# Design review: a nanobody against a Marinifilaceae DUF4412 protein

The target is a DUF4412 domain-containing protein from Marinifilaceae.

Target sequence: MKQGLSIILILLLVTGCKLKSETDNKINEGIITYDVSYFTSEKDNPIIALLPNKVELRFKDNNICLISEGYLGFFSTKFISRYENKSSNILLKVLSNKLNYEFPKDEVAFVYSQLPPTKIEYQDSTKHIAGYECKQATIYLDDQSKTKVDVFYTIDIGLKDPNRNTPLYGIPGVLMEFETTMNQVKTKFTAQSVNLISVSEEDFNIPEEYVLSDLKTLKKYIVDFN

Starting nanobody (VHH): QVQLQESGGGLVQAGGSLRLSCAASGRTFSDYTMGWFRQAPGKEREFVAAIVYGGSATYDADSVKGRFAISRDNAKNTVYLQMNSLKPEDTAVYYCAAQEGVEEPLSPDAYDYWGQGTQVTVSS

The site comprises the target strand from Thr118 to Tyr122 and neighbouring loops, which carry Asp106, Asp161, Tyr169, Gly170 and Pro172. Numbering is sequential along each chain and follows no antibody scheme. All structures and binding effects here come from computation, not experiment.

In the starting nanobody, CDR2 pairs with the target strand through the backbone of Thr58, while Val52 and Tyr53 lie against target Tyr169. CDR3 covers target Tyr122, Gly170 and Pro172. Each mutant is compared with the template, meaning the best design so far.

## 1. Y59H and V102N

The verdict on the Y59H, V102N mutant is greatly impaired predicted binding. In the template, Tyr59 rests on target Ile120 and Tyr122 and hydrogen-bonds to the Gly170 backbone, while binder Val102 covers target Gly170 and Pro172. The mutant cannot be placed reliably. Polar asparagine may suit the proline surface poorly, but neither substitution is tested alone.

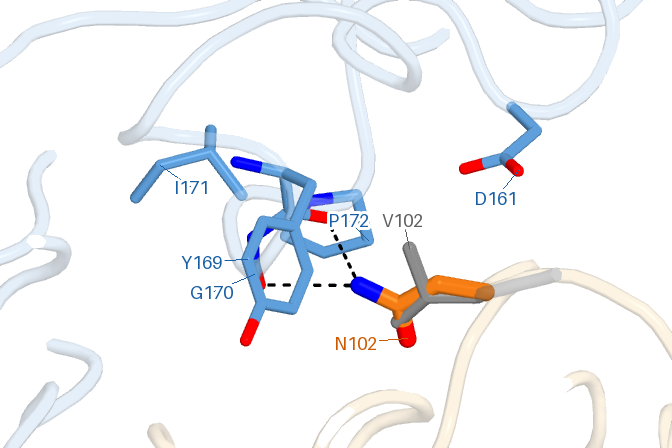
V102N is shown with the old side chain in gray, the new in orange, and target residues, including Gly170 and Pro172, in blue. Dashes in these pictures mark polar contacts in a single prediction; only those that persist from model to model count as bonds in the text.

## 2. D31R, Y53I and Y59L

When D31R, Y53I and Y59L enter the template, predicted binding declines sharply, and no dependable pose emerges. Binder Asp31 forms a salt bridge with target Lys105, which arginine would be expected to repel. The aliphatic replacements also lack the hydroxyls with which binder Tyr53 and Tyr59 reach target Asp161 and Gly170.

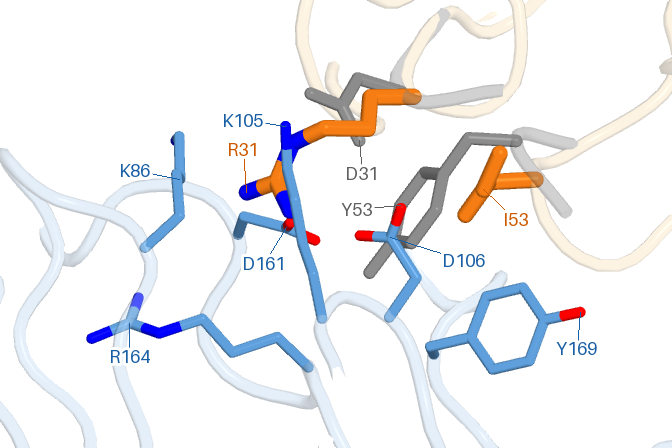
Y53I and D31R are laid onto the template's pose near target Lys105, Asp161 and Tyr169.

## 3. Y53L and S56D

Set against the template, the Y53L, S56D mutant is predicted to bind far more weakly, with an uncertain pose. Binder Ser56 only grazes the target, whereas Tyr53 lies against target Asp161 and Tyr169 and hydrogen-bonds to the former. Leucine offers neither ring nor hydroxyl, a plausible cause of the loss. The starting design remains the template.

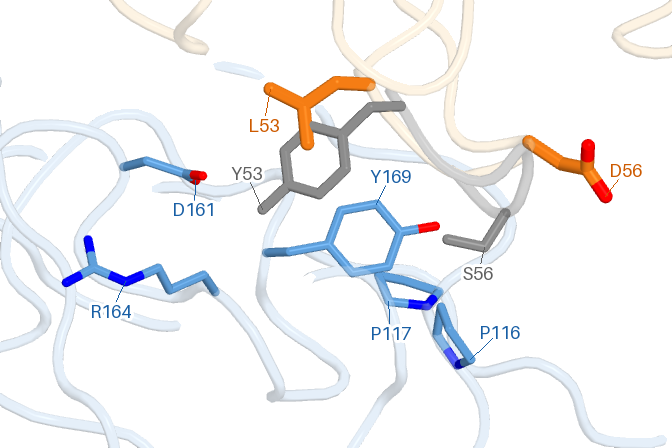
Y53L and S56D are shown with target Pro116, Asp161 and Tyr169.

## 4. S56D and Y59N

For S56D with Y59N, the computed verdict is an improved binder. Binder Asp56 now meets target Pro116 and hydrogen-bonds to Tyr169. Binder Asn59 stays against target Tyr122 but trades the tyrosine's bond to Gly170 for one to the Ile120 backbone, so the short amide may reinforce the strand pairing. Binder Ala57 also gains contact with target Pro117.

Both substitutions are carried forward and share the credit. Since S56D is accommodated here, Y53L looks the likelier problem in mutant 3.

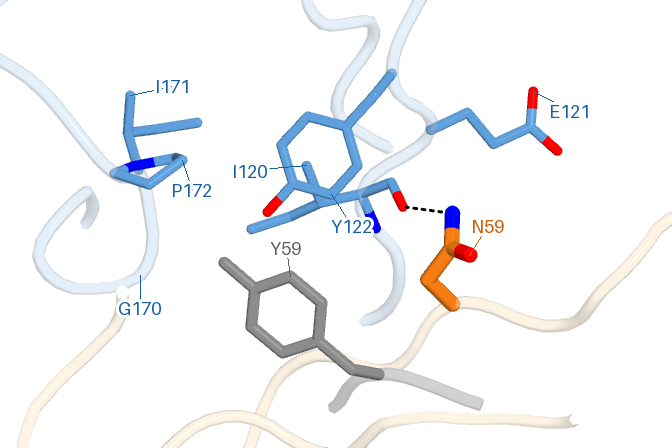
Y59N is shown with target Ile120, Tyr122 and Gly170.

## 5. D31E and D112W

With D31E and D112W introduced, modelled binding declines. Binder Glu31 loses the salt bridge to target Lys105 yet remains near negatively charged Asp106, apparently keeping the repulsion without the attraction. Binder Ala57 also leaves target Pro117. Binder position 112 has no lasting contact before or after, so its part is unexplained.

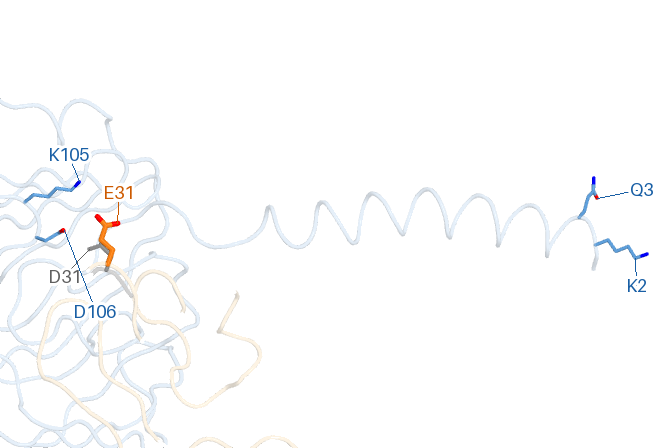
D31E is shown with target Lys105 and Asp106.

## 6. Y53W, G54F and G55L

Compared with the template, the Y53W, G54F, G55L mutant is expected to bind much more weakly, and its placement is unresolved. Tryptophan removes the binder hydroxyl that serves target Asp161, and bulky side chains replace glycines that skim target Tyr169. Crowding or a distorted CDR2 turn could contribute.

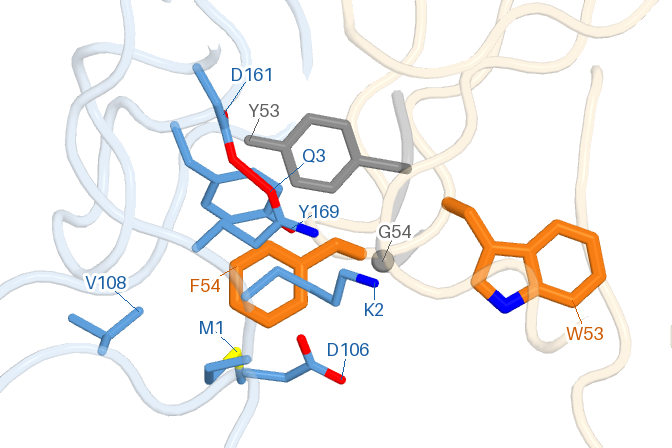
G54F and Y53W are laid onto the template's pose near target Asp106, Asp161 and Tyr169.

## 7. D56N and T58M

The verdict on D56N with T58M is a severe predicted impairment. Binder Asn56 gives up the aspartate's hydrogen bond to target Tyr169 and its close fit against Pro116. Binder Met58 keeps backbone pairing with target Ile120 but loses it with Thr118, and binder Ala57 leaves target Pro117. This end of the paired strand appears to loosen.

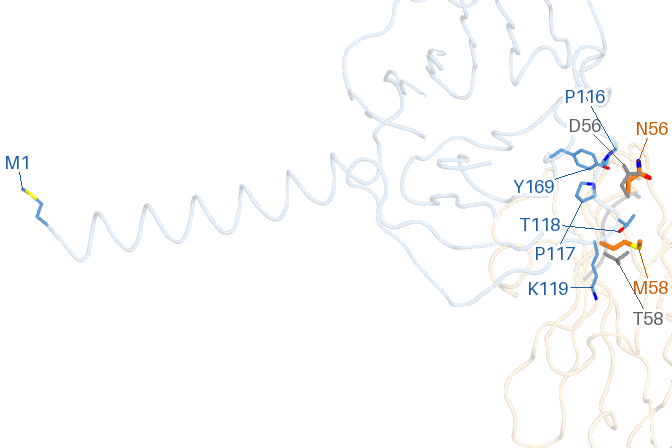
D56N and T58M are shown with target Pro116, Thr118 and Tyr169.

## 8. G54R and V102I

When G54R and V102I are introduced, predicted binding improves, and this mutant becomes the template. Where glycine offered almost nothing, binder Arg54 forms a salt bridge with target Asp106, hydrogen-bonds to the Arg164 backbone and lies along Tyr169. Binder Ile102 keeps valine's contacts with target Gly170 and Pro172, using a larger nonpolar side chain.

Elsewhere, binder Asp31 escapes the like charge of target Asp106, although binder Lys65 nears target Lys119 and the Ala57 contact with target Pro117 disappears. Arginine makes the more visible change, but its contribution is not isolated.

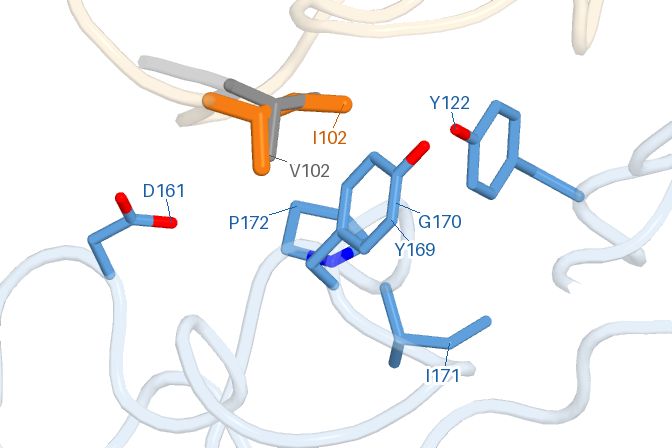
V102I is shown with target Gly170, Ile171 and Pro172.

## 9. G101L, I102N and P105L

Next to the template, the G101L, I102N, P105L mutant binds far more weakly in the model, with no trustworthy pose. Binder Ile102 and Pro105 both cover target Pro172, while binder Gly101 hardly reaches target Asp161. As in mutant 1, asparagine at 102 accompanies a large loss, though replacing glycine and proline could also reshape CDR3.

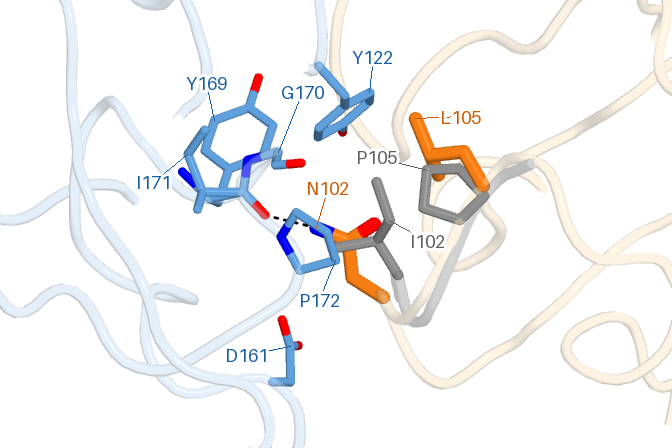
I102N and P105L are shown with target Tyr122, Gly170 and Pro172.

## 10. V52I and T58R

For V52I with T58R, the computed verdict is an impaired binder. Binder Ile52 retains contact with target Tyr169 but loses Gly170, suggesting that the smaller valine fits better. Binder Arg58 preserves the backbone pairing, and Arg54 gains packing against target Asp106, so the contacts explain the decline only in part.

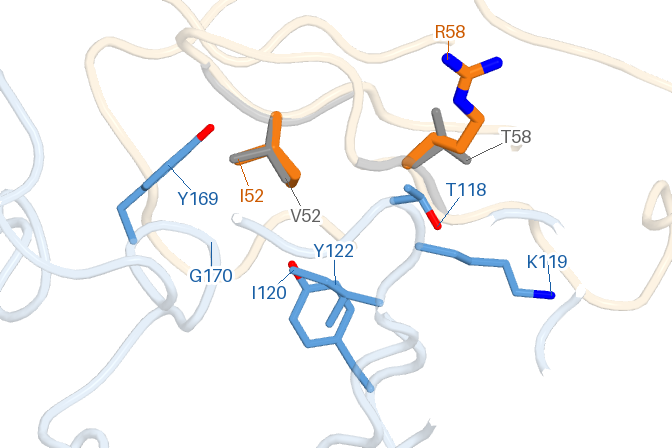
V52I and T58R are shown with target Thr118, Ile120, Tyr169 and Gly170.

## 11. Y53F and N59L

Once Y53F and N59L are in the template, predicted binding falls steeply. Both side chains keep their packing, but binder Phe53 cannot hydrogen-bond to target Asp161, nor binder Leu59 to the target Ile120 backbone. Binder Arg54 also exchanges its salt bridge with target Asp106 for simple contact, and binder Asp31 again approaches that like charge. Shape alone seems insufficient at one or both substituted positions.

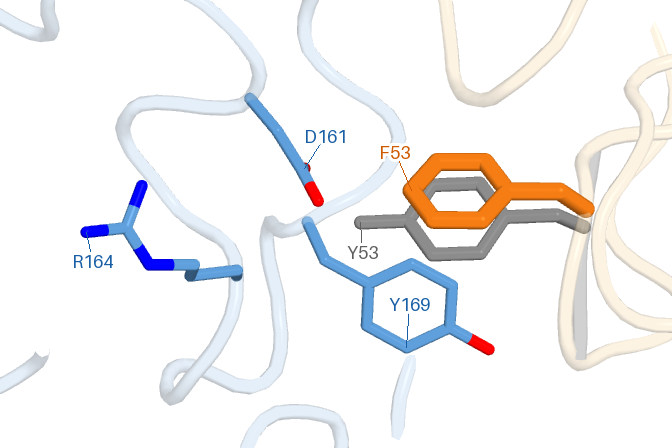
Y53F is shown with target Asp161, Arg164 and Tyr169.

## 12. G55D and L106G

Against the template, the G55D, L106G mutant is predicted to bind much less tightly. Binder Gly106 loses leucine's contact with target Tyr122, and binder Asp55 finds no stable partner. The nanobody shifts, breaking the bonds from its Thr58 to target Thr118 and from its Asn59 to target Ile120. Lost CDR3 support or a strained CDR2 turn could be responsible.

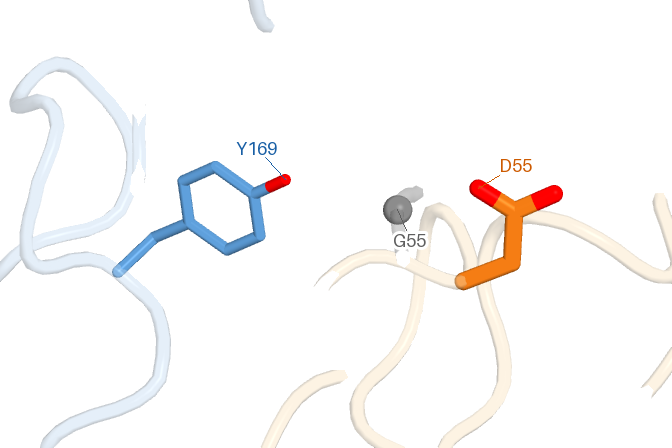
G55D is shown with target Tyr169.

## 13. D56G, A57S and E104D

The verdict on D56G, A57S and E104D is improved predicted binding, and all three are carried forward. Binder Ser57 stays against target Ile120 and adds a hydrogen bond to the Pro117 backbone, a plausible source of the gain. Binder Asp56 only brushes target Thr118 in the outgoing template, so glycine probably sacrifices little, and position 104 remains peripheral. The improvement comes even though binder Arg54 loses its salt bridge to target Asp106; binder Lys65, meanwhile, moves clear of target Lys119.

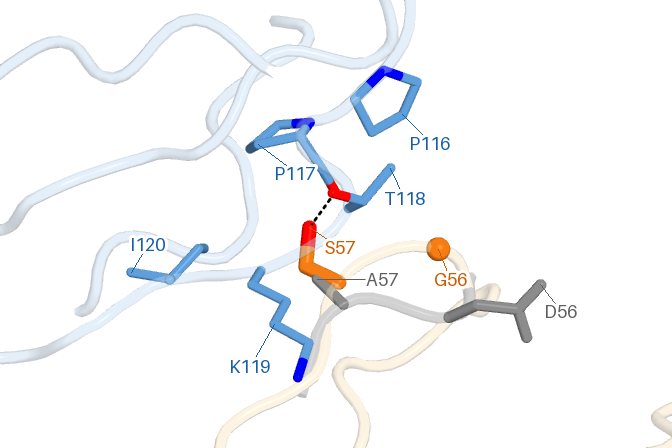
A57S and D56G are shown with target Pro117, Thr118 and Ile120.

## 14. T58L and P105L

When T58L and P105L are introduced, modelled binding drops greatly and the pose becomes unreliable. Binder Thr58 pairs with the target strand, a conformation that beta-branched threonine favors, while rigid binder Pro105 sits against target Tyr122 and Pro172. Leucine may disturb the local backbone at either position.

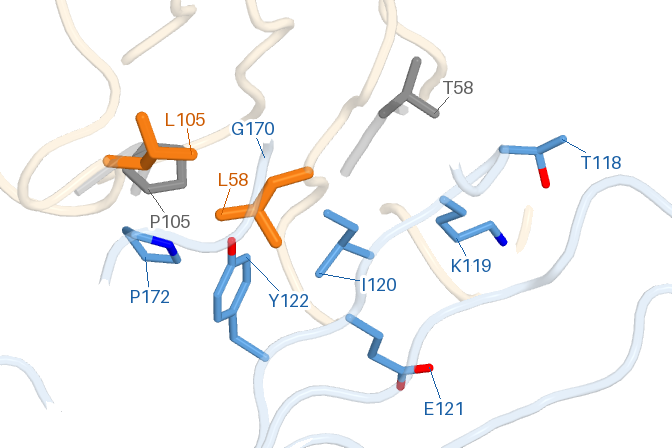
T58L and P105L are shown with target Thr118, Ile120, Tyr122 and Pro172.

## 15. S57A, N59Y and E103R

Relative to the template, the S57A, N59Y, E103R mutant is expected to bind more weakly. Binder Ala57 and Tyr59 pack more broadly, and tyrosine regains its bond to target Gly170, but the hydrogen bonds to the target Pro117 and Ile120 backbones vanish. Binder position 103 stays marginal. Bonds along the strand seem worth more than extra packing, though the charge reversal may also matter.

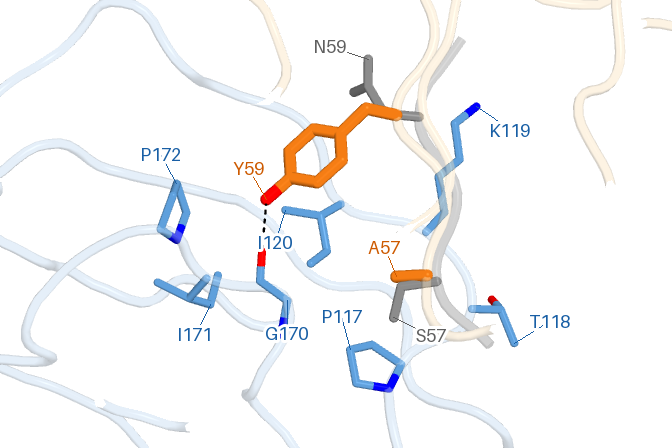
S57A and N59Y are shown with target Pro117, Ile120 and Gly170.

## The resulting design and what the target favors

The best design is mutant 13, which differs from the start by G54R, S56G, A57S, Y59N, V102I and E104D. It is predicted to bind far better than the starting nanobody, with a confidently modelled interface.

Final sequence: QVQLQESGGGLVQAGGSLRLSCAASGRTFSDYTMGWFRQAPGKEREFVAAIVYRGGSTNDADSVKGRFAISRDNAKNTVYLQMNSLKPEDTAVYYCAAQEGIEDPLSPDAYDYWGQGTQVTVSS

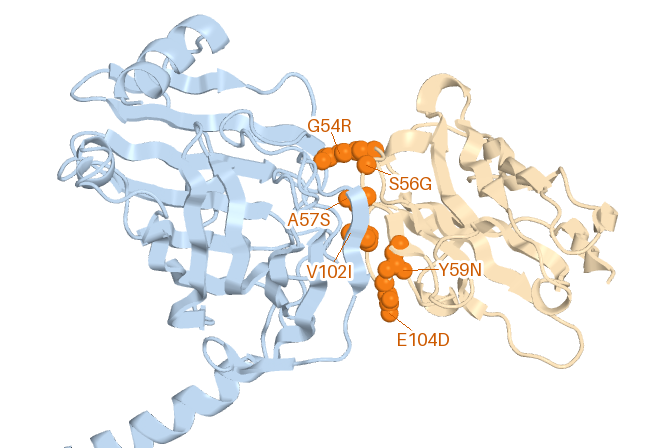
The final complex shows the target in pale blue and the binder in pale orange, with side chains that differ from the start as orange spheres.

The predictions favor a CDR2 that pairs with the target strand through Thr58, flanked by small polar side chains, Ser57 and Asn59, that bond to the target backbone. Framework Asp60 and Lys65 complement target Lys119 and Glu121, although neither is varied here.

Around target Tyr169, the favored binder has compact Val52, Tyr53 with its hydroxyl on target Asp161, and flexible Gly55. Its long Arg54 donates hydrogen bonds to the backbones of target Asp106 and Arg164. Over target Tyr122 and Pro172, the models prefer nonpolar Ile102, Pro105 and Leu106 from CDR3.

The predictions argue against replacing binder Tyr53, Gly55, Thr58 or Pro105, placing leucine at 59 or asparagine at 102, and stripping the side chain from 106. Every mutant combines substitutions, so each of these single-position preferences is an inference.